Researcher: An isoleucine on one strand of the target sits among antibody side chains from every VH CDR. The target is an NfeD-like C-terminal domain-containing protein from Loigolactobacillus, and the binder is an antibody Fv.

The target sequence: MNQSLDARLLGRHFIIDQTNEQGTISFFGIFYHFVANEPLKLGDEVVITAVTAEHLTVTKAESLLKF

The starting design: VH: EVQLVQSGAEVKKPGASVKVSCKASGYTFTSSIIHWVRQAPGQGLEWIGYIIVGSGQTTYRRKFQGRVTMTADTSTSTVYMELSSLRSEDTAVYYCARRDEYDNSVTYFAYWGQGTLVTVSS VL: DVQVTQSPSSLSASVGDRVTITCRSSQSGQHEFLKSVISWYLHKPGKAPQLLIYETSNRASGVPDRFSGSGSGTDFTLTISSLQPEDFATYYCQQYIIKTATFGQGTKVEIK

Here is the predicted structure of the unmutated complex.
């Protein structure tokens, strides 16, 4: 099984705040652009659901919750 | 270097409130999320909640909802946690904590304050 | 509520021993993209907790490689390959699930 950087980014959580609201997030000094298929606001907790060469795709973590 | 320096020990009576401060330095304060964790004597660590400093938005563990209030003062780079309606069970060391400076993940606590002992006794 | 249970609650060991501590969660991740993640902390009386392992298997900066973490789903392990004098402490695992962090009850590692 591949243990690439992509595998380590999928499922990571972060919170939308003033530093990343323009669509950029860093993990250990590496900066990534991210996009969402839904509107995001300050305070939203998001999860990385896809990684491409150009960007991360994030989804609101609560949208993925099942009971 | 990232530092979190907390206010000194407090002794309170049941029913009172306590406000613990956590002064941050060595990083951009408005870009941080500060968590609070406590440890009662003989017990494990217990997460209380967090504040997003830049917006003032908070999330609290359900157990503390209604009794805890977290605030931030950007002019002094200080976060506060206030706990009201104190009971003897609230006797604990209270810690503020945050993520690694270079990792934006919300899942862990890399930097910790030195702790503030709050004693609730009748 | 999520419950996180560590095993053992305490142990006695000698310098040089291999130590294994387990952490079991009452709840795994609920979606393929909401993976359960565990961090591990070392805590000594009068000191702040110290992060050892984040997101299951990553060593924090400055943590010796005798510390390793593994696991998935509901079962996670911290291993100390050769216990050193400074490693006698209480160890906590911590699970994060959306908006909530939960600590295990702790494992005290004492000198034999």
């Amino acid at each position: 099984m591949n243990q690439s950087l992509d595998a380590r980014l999928l499922g990571r959580h972060f919170i939308i705040d003033q530093t990343n609201e323009q669509g950029t997030i860093s993990f250990f000094g590496i900066f990534y652009h991210f996009v969402a298929n839904e509107p995001l606001k300050l305070g939203d907790e998001v999860v990385i659901t896809a990684v491409t060469a150009e960007h991360l795709t994030v989804t609101k973590a609560e949208s993925l919750l099942k009971f | 270097e990232v530092q979190l320096v907390q206010s000194g020990a407090e002794v309170k009576k049941p029913g009172a409130s306590v406000k613990v401060s956590c002064k941050a330095s060595g990083y951009t304060f408005t870009s941080s999320i500060i968590h609070w964790v406590r440890q009662a004597p003989g017990q494990g660590l217990e997460w209380i909640g967090y504040i997003i400093v830049g917006s003032g938005q908070t999330t609290y563990r359900r157990k503390f909802q209604g009794r805890v209030t977290m605030t931030a003062d950007t002019s002094t780079s200080t976060v506060y946690m206030e706990l009201s309606s104190l009971r003897s069970e609230d006797t604990a060391v209270y810690y503020c904590a945050r993520r690694d400076e270079y990792d934006n993940s919300v899942t862990y606590f890399a930097y910790w304050g030195q702790g503030t002992l709050v004693t609730v006794s009748s | 509520d999520v419950q996180v249970t560590q095993s053992p609650s305490s142990l006695s060991a000698s310098v040089g021993d291999r130590v294994t501590i387990t952490c079991r969660s009452s709840q795994s991740g609920q979606h393929e993209f909401l993976k359960s993640v565990i961090s591990w902390y070392l805590h000594k009386p009068g000191k702040a907790p110290q992060l050892l392992i984040y997101e299951t298997s990553n060593r924090a900066s400055g943590v010796p490689d005798r510390f390793s973490g593994s696991g998935s789903g509901t079962d996670f392990t911290l291993t100390i390959s050769s216990l050193q004098p400074e490693d006698f402490a209480t160890y906590y695992c911590q699970q994060y699930i959306i908006k909530t962090a939960t600590f295990g009850q702790g494992t005290k590692v004492e000198i034999k």

How do they meet?

Modeller: All structures and binding effects here are computed, and none has been checked by experiment. Numbering is sequential along each chain; antibody residues are marked VH or VL, and unmarked ones are the target's. That isoleucine is Ile15, against which VH Ile33, VH Tyr50, VH Ile52 and VH Val106 rest. CDR-H3 pairs its backbone with His13, Ser26 and Phe28, while VL covers Glu45 and the stretch from Ala61 to Leu65. Each mutant is compared with the parent, the best design so far.

Researcher: What does VH Ser31Asp do in CDR-H1?

Modeller: It ranks about the same, so the parent stays. Serine and aspartate both lie against Thr19, and the added negative charge finds no salt-bridge partner.

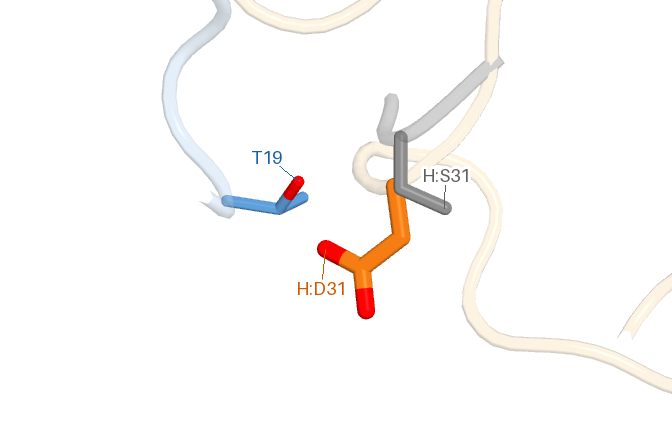
VH Ser31Asp beside Thr19, with the old side chain gray, the new one orange and the target residue blue. These views use one predicted model apiece and draw its polar contacts as dashes; the text follows the consensus of the predictions, so the two can differ.

Researcher: And VL Gln30Leu + VL Ile98Tyr, in CDR-L1 and CDR-L3?

Modeller: The ranking hardly moves. Leucine gives up glutamine's faint touch on Leu65. Tyrosine keeps isoleucine's contacts with Ala61, Glu62 and Leu65 and also reaches Glu45. Elsewhere, VH Asp103 leaves Phe28 and VL Leu34 leaves Val47. Neither mutation is kept.

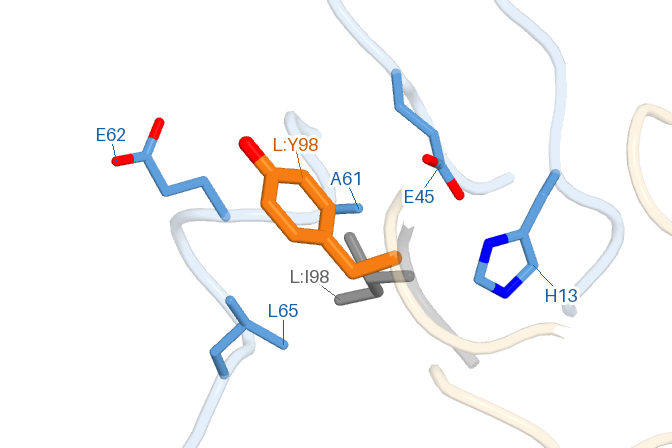
VL Ile98Tyr with target His13, Glu45, Ala61, Glu62 and Leu65.

Researcher: What about VL Gln30Tyr alone?

Modeller: It ranks level with the parent and is set aside. The ring settles against Leu65, which glutamine only grazes, but extra hydrophobic contact there apparently adds little.

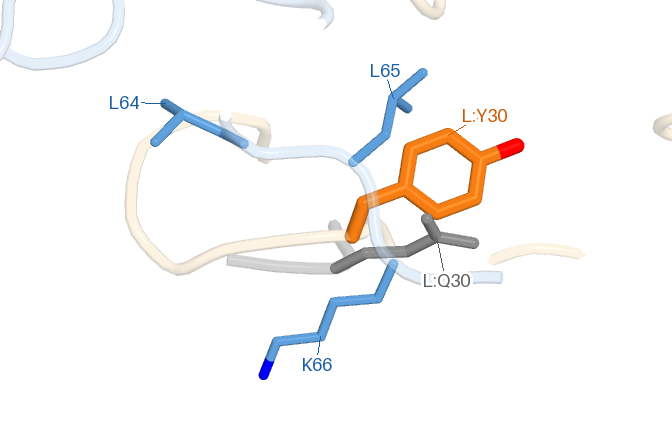
VL Gln30Tyr near target Leu64, Leu65 and Lys66.

Researcher: How does VL Lys35Arg fare, also in CDR-L1?

Modeller: Predicted binding is essentially unchanged, and lysine stays. It skims Ala7 and Leu10, while arginine skims only Leu10, and VL Leu34 loses Val47. Neither positive side chain engages an acidic target residue.

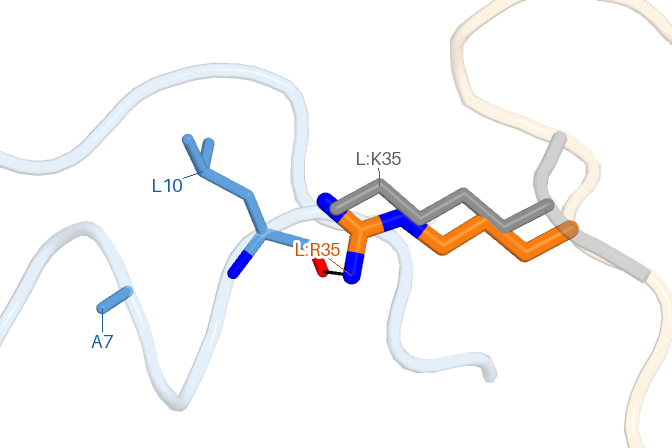
VL Lys35Arg near target Ala7 and Leu10.

Researcher: What happens with VL Gly29Asn + VL Asn58Asp?

Modeller: This mutant ranks better and becomes the parent. VL position 29, in CDR-L1, has no lasting target contact before or after. In CDR-L2, aspartate forms salt bridges with Arg8 and Arg12, where asparagine has no steady partner. VL Glu55 loses its own bridge to Arg12, VH Asp103 shifts from Phe28 to Phe27, and VH Val106 gains Phe14. Matching the arginines' charge is a plausible cause, though this pair cannot separate the two mutations.

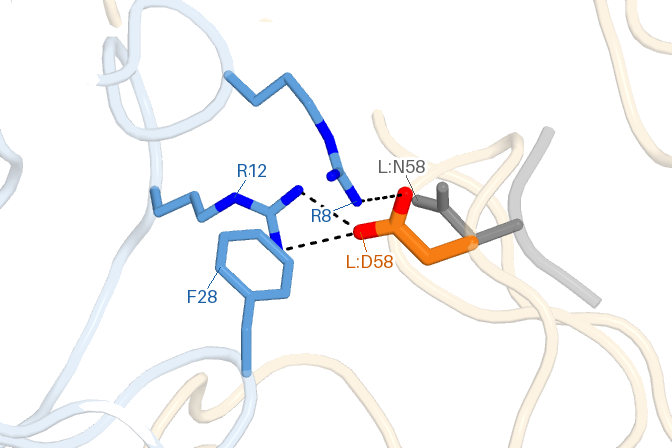
VL Asn58Asp with target Arg8, Arg12 and Phe28.

Researcher: And VL His31Asn, in CDR-L1?

Modeller: It makes no appreciable difference to the ranking, so the parent stands. Histidine leans on Leu64, whereas asparagine hydrogen-bonds to that residue's backbone, seemingly an even trade.

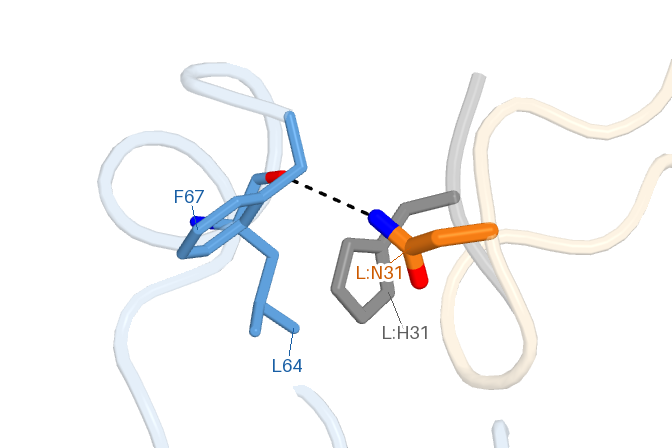
VL His31Asn beside target Leu64 and Phe67.

Researcher: What of VH Ser31Asp + VH Gln57Ile + VL His31Asn?

Modeller: Together they are predicted to bind better, and all three are carried forward. In CDR-H2, isoleucine fits against Leu42 and Gly43, which glutamine only brushes in the parent. VH Asp31 stays on Thr19, and VL Asn31 again swaps packing for a bond to the Leu64 backbone. A hydrophobic neighbour should suit Leu42, and the other two mutations are neutral singly, but the isoleucine is not isolated, so the gain belongs to the combination.

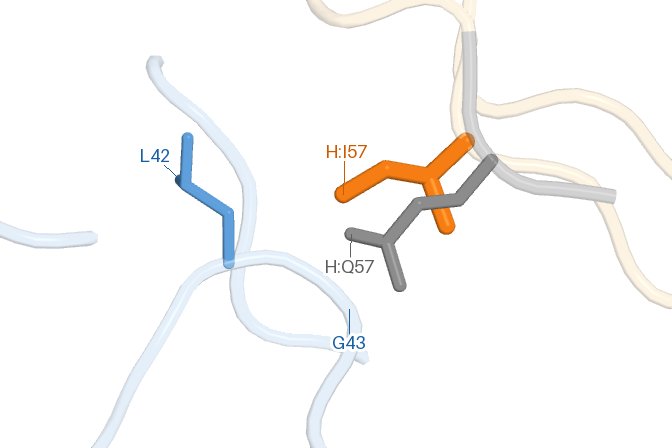
VH Gln57Ile beside target Leu42 and Gly43.

Researcher: What does VL Asp58Asn do?

Modeller: It ranks worse, so aspartate stays. The neutral amide loses the salt bridges to Arg8 and Arg12, and VH Tyr102 loses its hydrogen bonds to Ser26 and Gly29. VL Glu55 regains its bridge to Arg12 without making up the difference. This single reversal shows that the aspartate matters, probably through its charge.

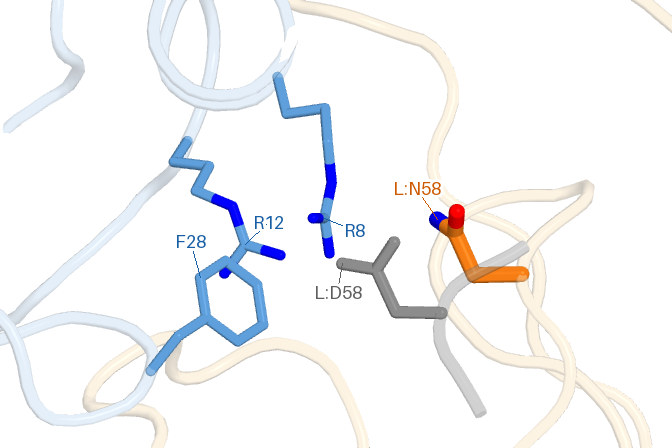
VL Asp58Asn with target Arg8, Arg12 and Phe28.

Researcher: How about VH Val106Met, in CDR-H3?

Modeller: The mutant is predicted to bind worse and is dropped. Valine pairs its backbone with His13 and nestles against His13, Phe14 and Ile15. Methionine still touches Phe14 and Ile15 but loses His13, hydrogen bond included. Short, beta-branched valine favors an extended backbone, which may be what this strand needs beside it.

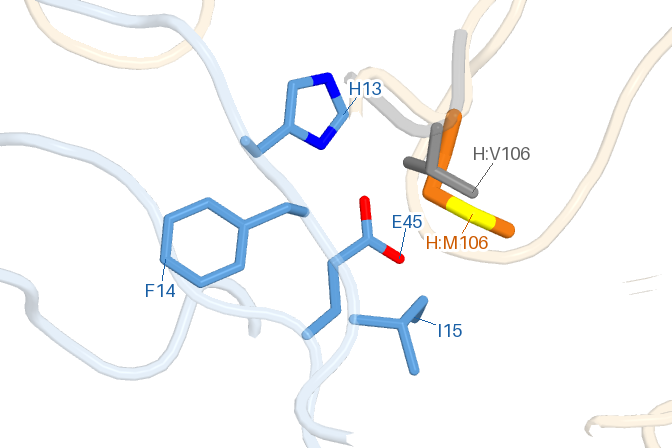
VH Val106Met with target His13, Phe14, Ile15 and Glu45.

Researcher: And VL Tyr96Trp, in CDR-L3?

Modeller: Tryptophan ranks better and joins the parent. Both aromatic residues lie against Glu45 and hydrogen-bond to it, so the contacts do not explain the gain. Perhaps the broader indole fits more closely while still offering a donor.

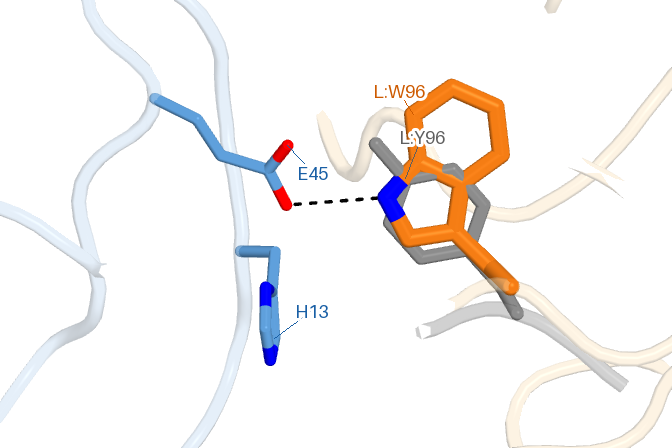
VL Tyr96Trp beside target His13 and Glu45.

Researcher: What comes of VH Asp31Gln + VH Ile52Leu + VH Tyr102Pro, one in each VH CDR?

Modeller: The trio ranks worse and is not kept. Glutamine lets go of Thr19, while leucine stays on Ile15. Proline retains the backbone pairing with Phe28 and rests against it, but loses tyrosine's bonds to Ser26 and Gly29. Its rigid ring and missing amide hydrogen could disturb the loop, though the other mutations may share the blame.

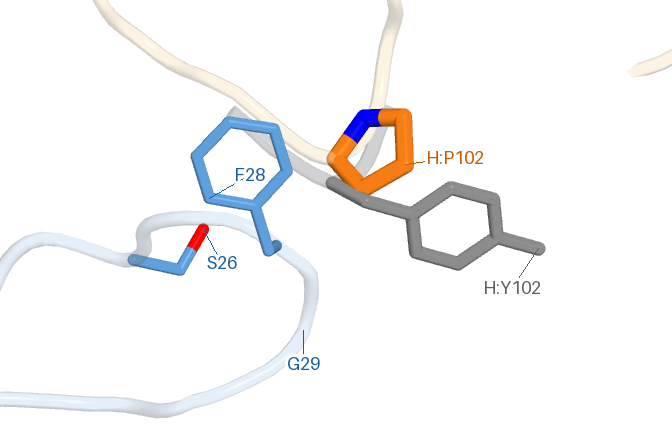
VH Tyr102Pro with target Ser26, Phe28 and Gly29.

Researcher: What about VH Val106His?

Modeller: Predicted binding is worse, and valine remains. Histidine loses the His13 backbone pairing and the packing from His13 to Ile15, managing only a glancing touch on Asp17. VH Tyr102 also loses its bonds to Ser26 and Gly29. As with methionine, a larger side chain without beta branching seems to unseat CDR-H3.

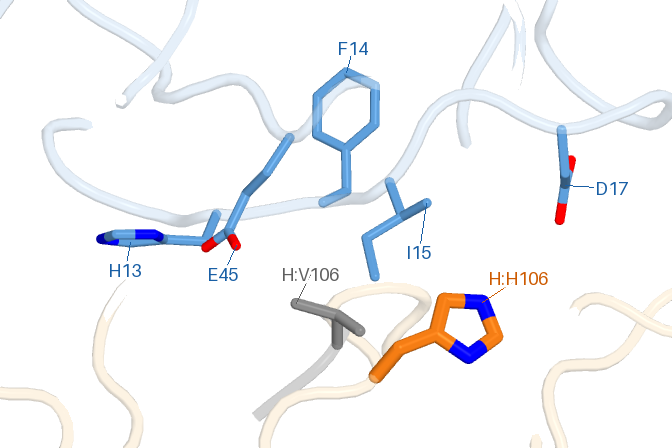
VH Val106His with target His13, Phe14, Ile15, Asp17 and Glu45.

Researcher: And VH Ile57Asp + VL Ile98Tyr?

Modeller: They rank on a par with the parent, which stays. Aspartate trades isoleucine's packing on Leu42 for faint contact with Leu42 and Gly43, while tyrosine again adds Glu45. Either the effects offset each other or the hydrophobic contact at VH position 57 is dispensable.

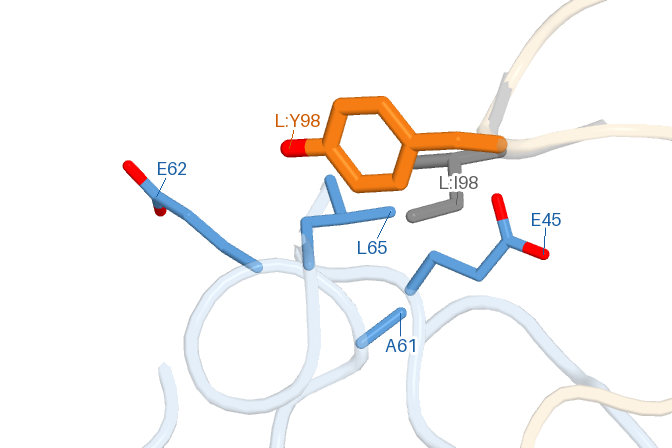
VL Ile98Tyr among target Glu45, Ala61, Glu62 and Leu65.

Researcher: How does VH Asp31Ser + VH Gly54Arg + VL Ile98Phe compare?

Modeller: It ranks worse and is discarded. In CDR-H2, glycine's backbone hydrogen bond to Gln18 gives way to simple packing by arginine. Serine loses Thr19, phenylalanine adds Glu45 to isoleucine's contacts, and VH Tyr102 loses its pairing with Phe28. Glycine may permit a backbone shape that arginine resists, but no single cause is isolated.

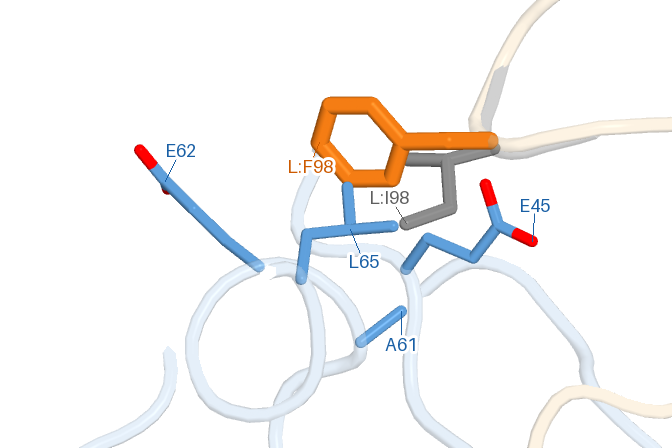
VL Ile98Phe among target Glu45, Ala61, Glu62 and Leu65.

Researcher: And VH Gly54Gln + VH Ile57Ala + VH Asn104Asp?

Modeller: This set is predicted to bind worse, so the parent holds. Glutamine touches and hydrogen-bonds to Gln18, but glycine's backbone bond is gone. Alanine no longer reaches Leu42. In CDR-H3, aspartate preserves asparagine's contacts with Ile25 and Ser26, though it brings a charge beside a hydrophobic side chain. Any of these could contribute.

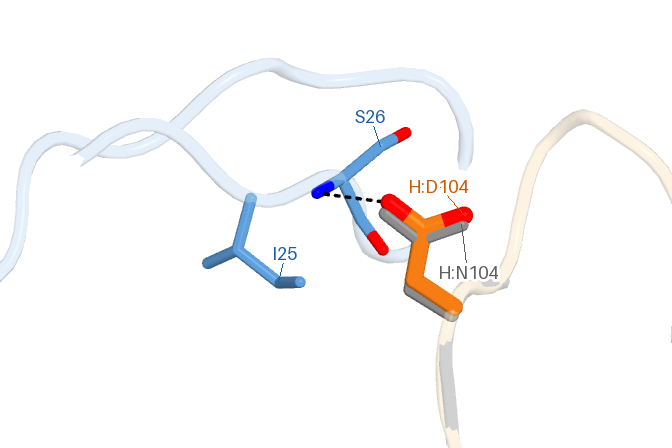
VH Asn104Asp beside target Ile25 and Ser26.

Researcher: What does VH Asn104Trp + VL Phe33Tyr give?

Modeller: Much the same ranking, and neither is adopted. Tryptophan keeps the packing on Ile25 and Ser26 and the backbone pairing with Ser26. It extends to Thr19 and Phe31 but sacrifices asparagine's side-chain bond to the Ser26 backbone. In CDR-L1, tyrosine stays on Thr49 and adds Leu64. The wider contact brings no evident benefit.

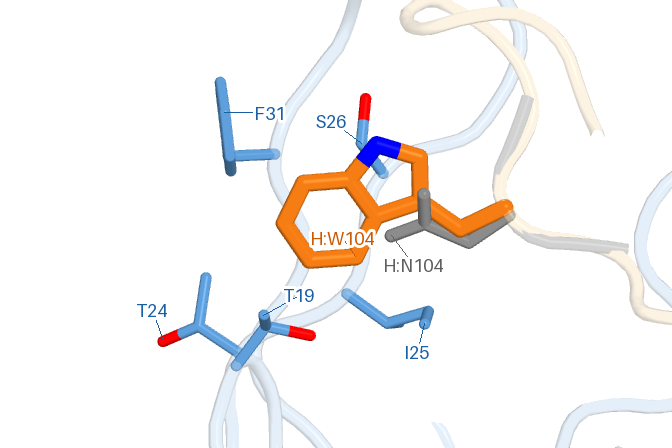
VH Asn104Trp with target Thr19, Thr24, Ile25, Ser26 and Phe31.

Researcher: What about VH Gly54Ser + VH Asn104Thr?

Modeller: That pair ranks worse and is left behind. Serine lies against Gln18 and bonds to its backbone, replacing the bond from glycine's own backbone. Threonine touches Ile25 and Phe27 and keeps a side-chain bond to Ser26, but loses the backbone pairing there. Either lost backbone bond could be responsible.

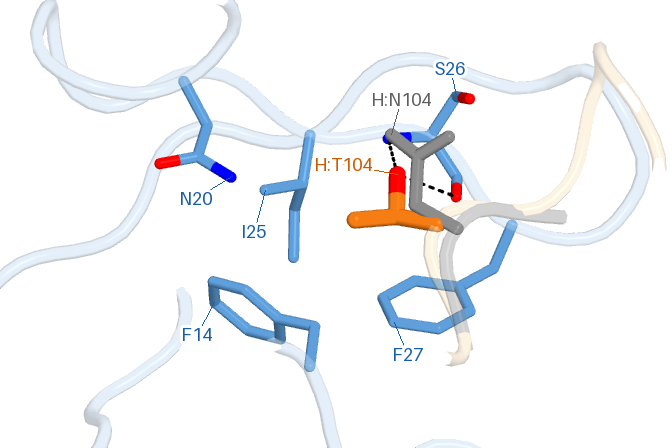
VH Asn104Thr with target Phe14, Asn20, Ile25, Ser26 and Phe27.

Researcher: And VH Ile33Leu + VH Tyr102Ala + VH Asn104Ser?

Modeller: It is predicted to bind about as well as the parent, which is retained. Leucine, in CDR-H1, still meets Ile15. Alanine loses the Ser26 bond and the packing on Gly29, yet keeps backbone pairing with Phe28 and Gly29. Serine preserves the Ile25 contact and the Ser26 pairing, adding a bond to that residue's side chain. This suggests that backbone pairing matters more than side-chain size at these CDR-H3 positions.

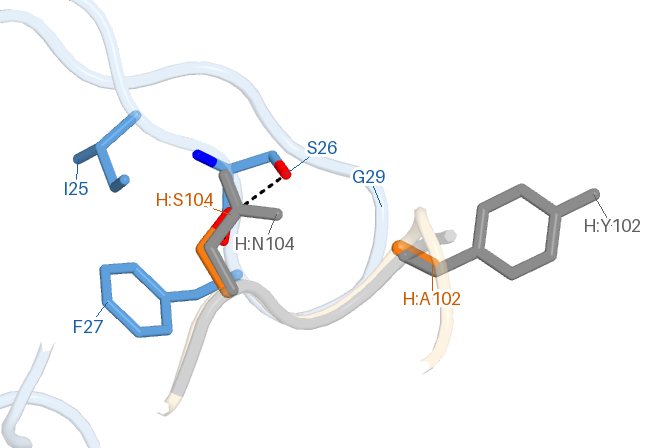
VH Asn104Ser + VH Tyr102Ala with target Ile25, Ser26, Phe27 and Gly29.

Researcher: Which design ranks best overall?

Modeller: The one carrying VH Ser31Asp + VH Gln57Ile + VL Gly29Asn + VL His31Asn + VL Asn58Asp + VL Tyr96Trp. It ranks far better than the start, and its interface is predicted with confidence.

Its sequence: VH: EVQLVQSGAEVKKPGASVKVSCKASGYTFTDSIIHWVRQAPGQGLEWIGYIIVGSGITTYRRKFQGRVTMTADTSTSTVYMELSSLRSEDTAVYYCARRDEYDNSVTYFAYWGQGTLVTVSS VL: DVQVTQSPSSLSASVGDRVTITCRSSQSNQNEFLKSVISWYLHKPGKAPQLLIYETSDRASGVPDRFSGSGSGTDFTLTISSLQPEDFATYYCQQWIIKTATFGQGTKVEIK

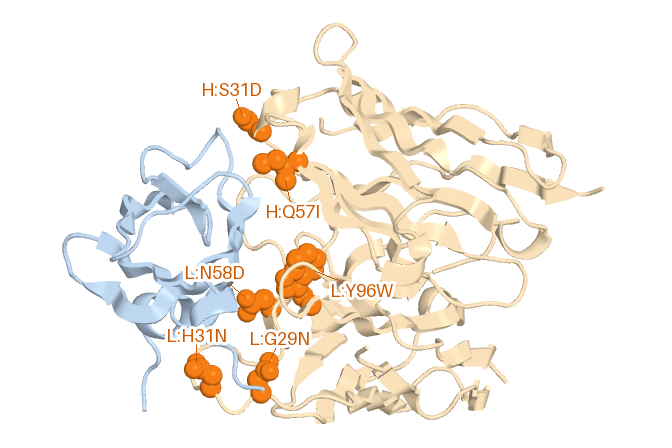
The whole final complex, with the target pale blue, the binder pale orange and side chains that differ from the start as orange spheres.

Researcher: So what does this target want from a binder?

Modeller: The predictions favor a CDR-H3 whose backbone pairs with His13, Ser26, Phe28 and Gly29, with hydrophobic VH side chains gathered around Ile15. Single mutants support three choices: compact valine at VH 106, aspartate at VL 58 facing Arg8 and Arg12, and tryptophan at VL 96 against Glu45. The best design also has VH Asp103 bridging to Arg12, and hydrophobic VL Leu34 and VL Ile98 against Ala61 and Leu65. Isoleucine at VH 57 fits Leu42 but may not be essential.

The predictions disfavor methionine or histidine at VH 106 and a neutral amide at VL 58. Glycine is the safer choice at VH 54, since every mutant replacing it ranks worse, although none changes it alone. Also in combinations, VH 102 tolerates alanine and VH 104 tolerates serine or tryptophan, whereas proline at the former and threonine at the latter lose backbone pairing and warrant caution. Extra aromatic contact at VL 30 or VL 98 shows no predicted advantage, so the priorities are to preserve the backbone pairing and complement the target's arginines.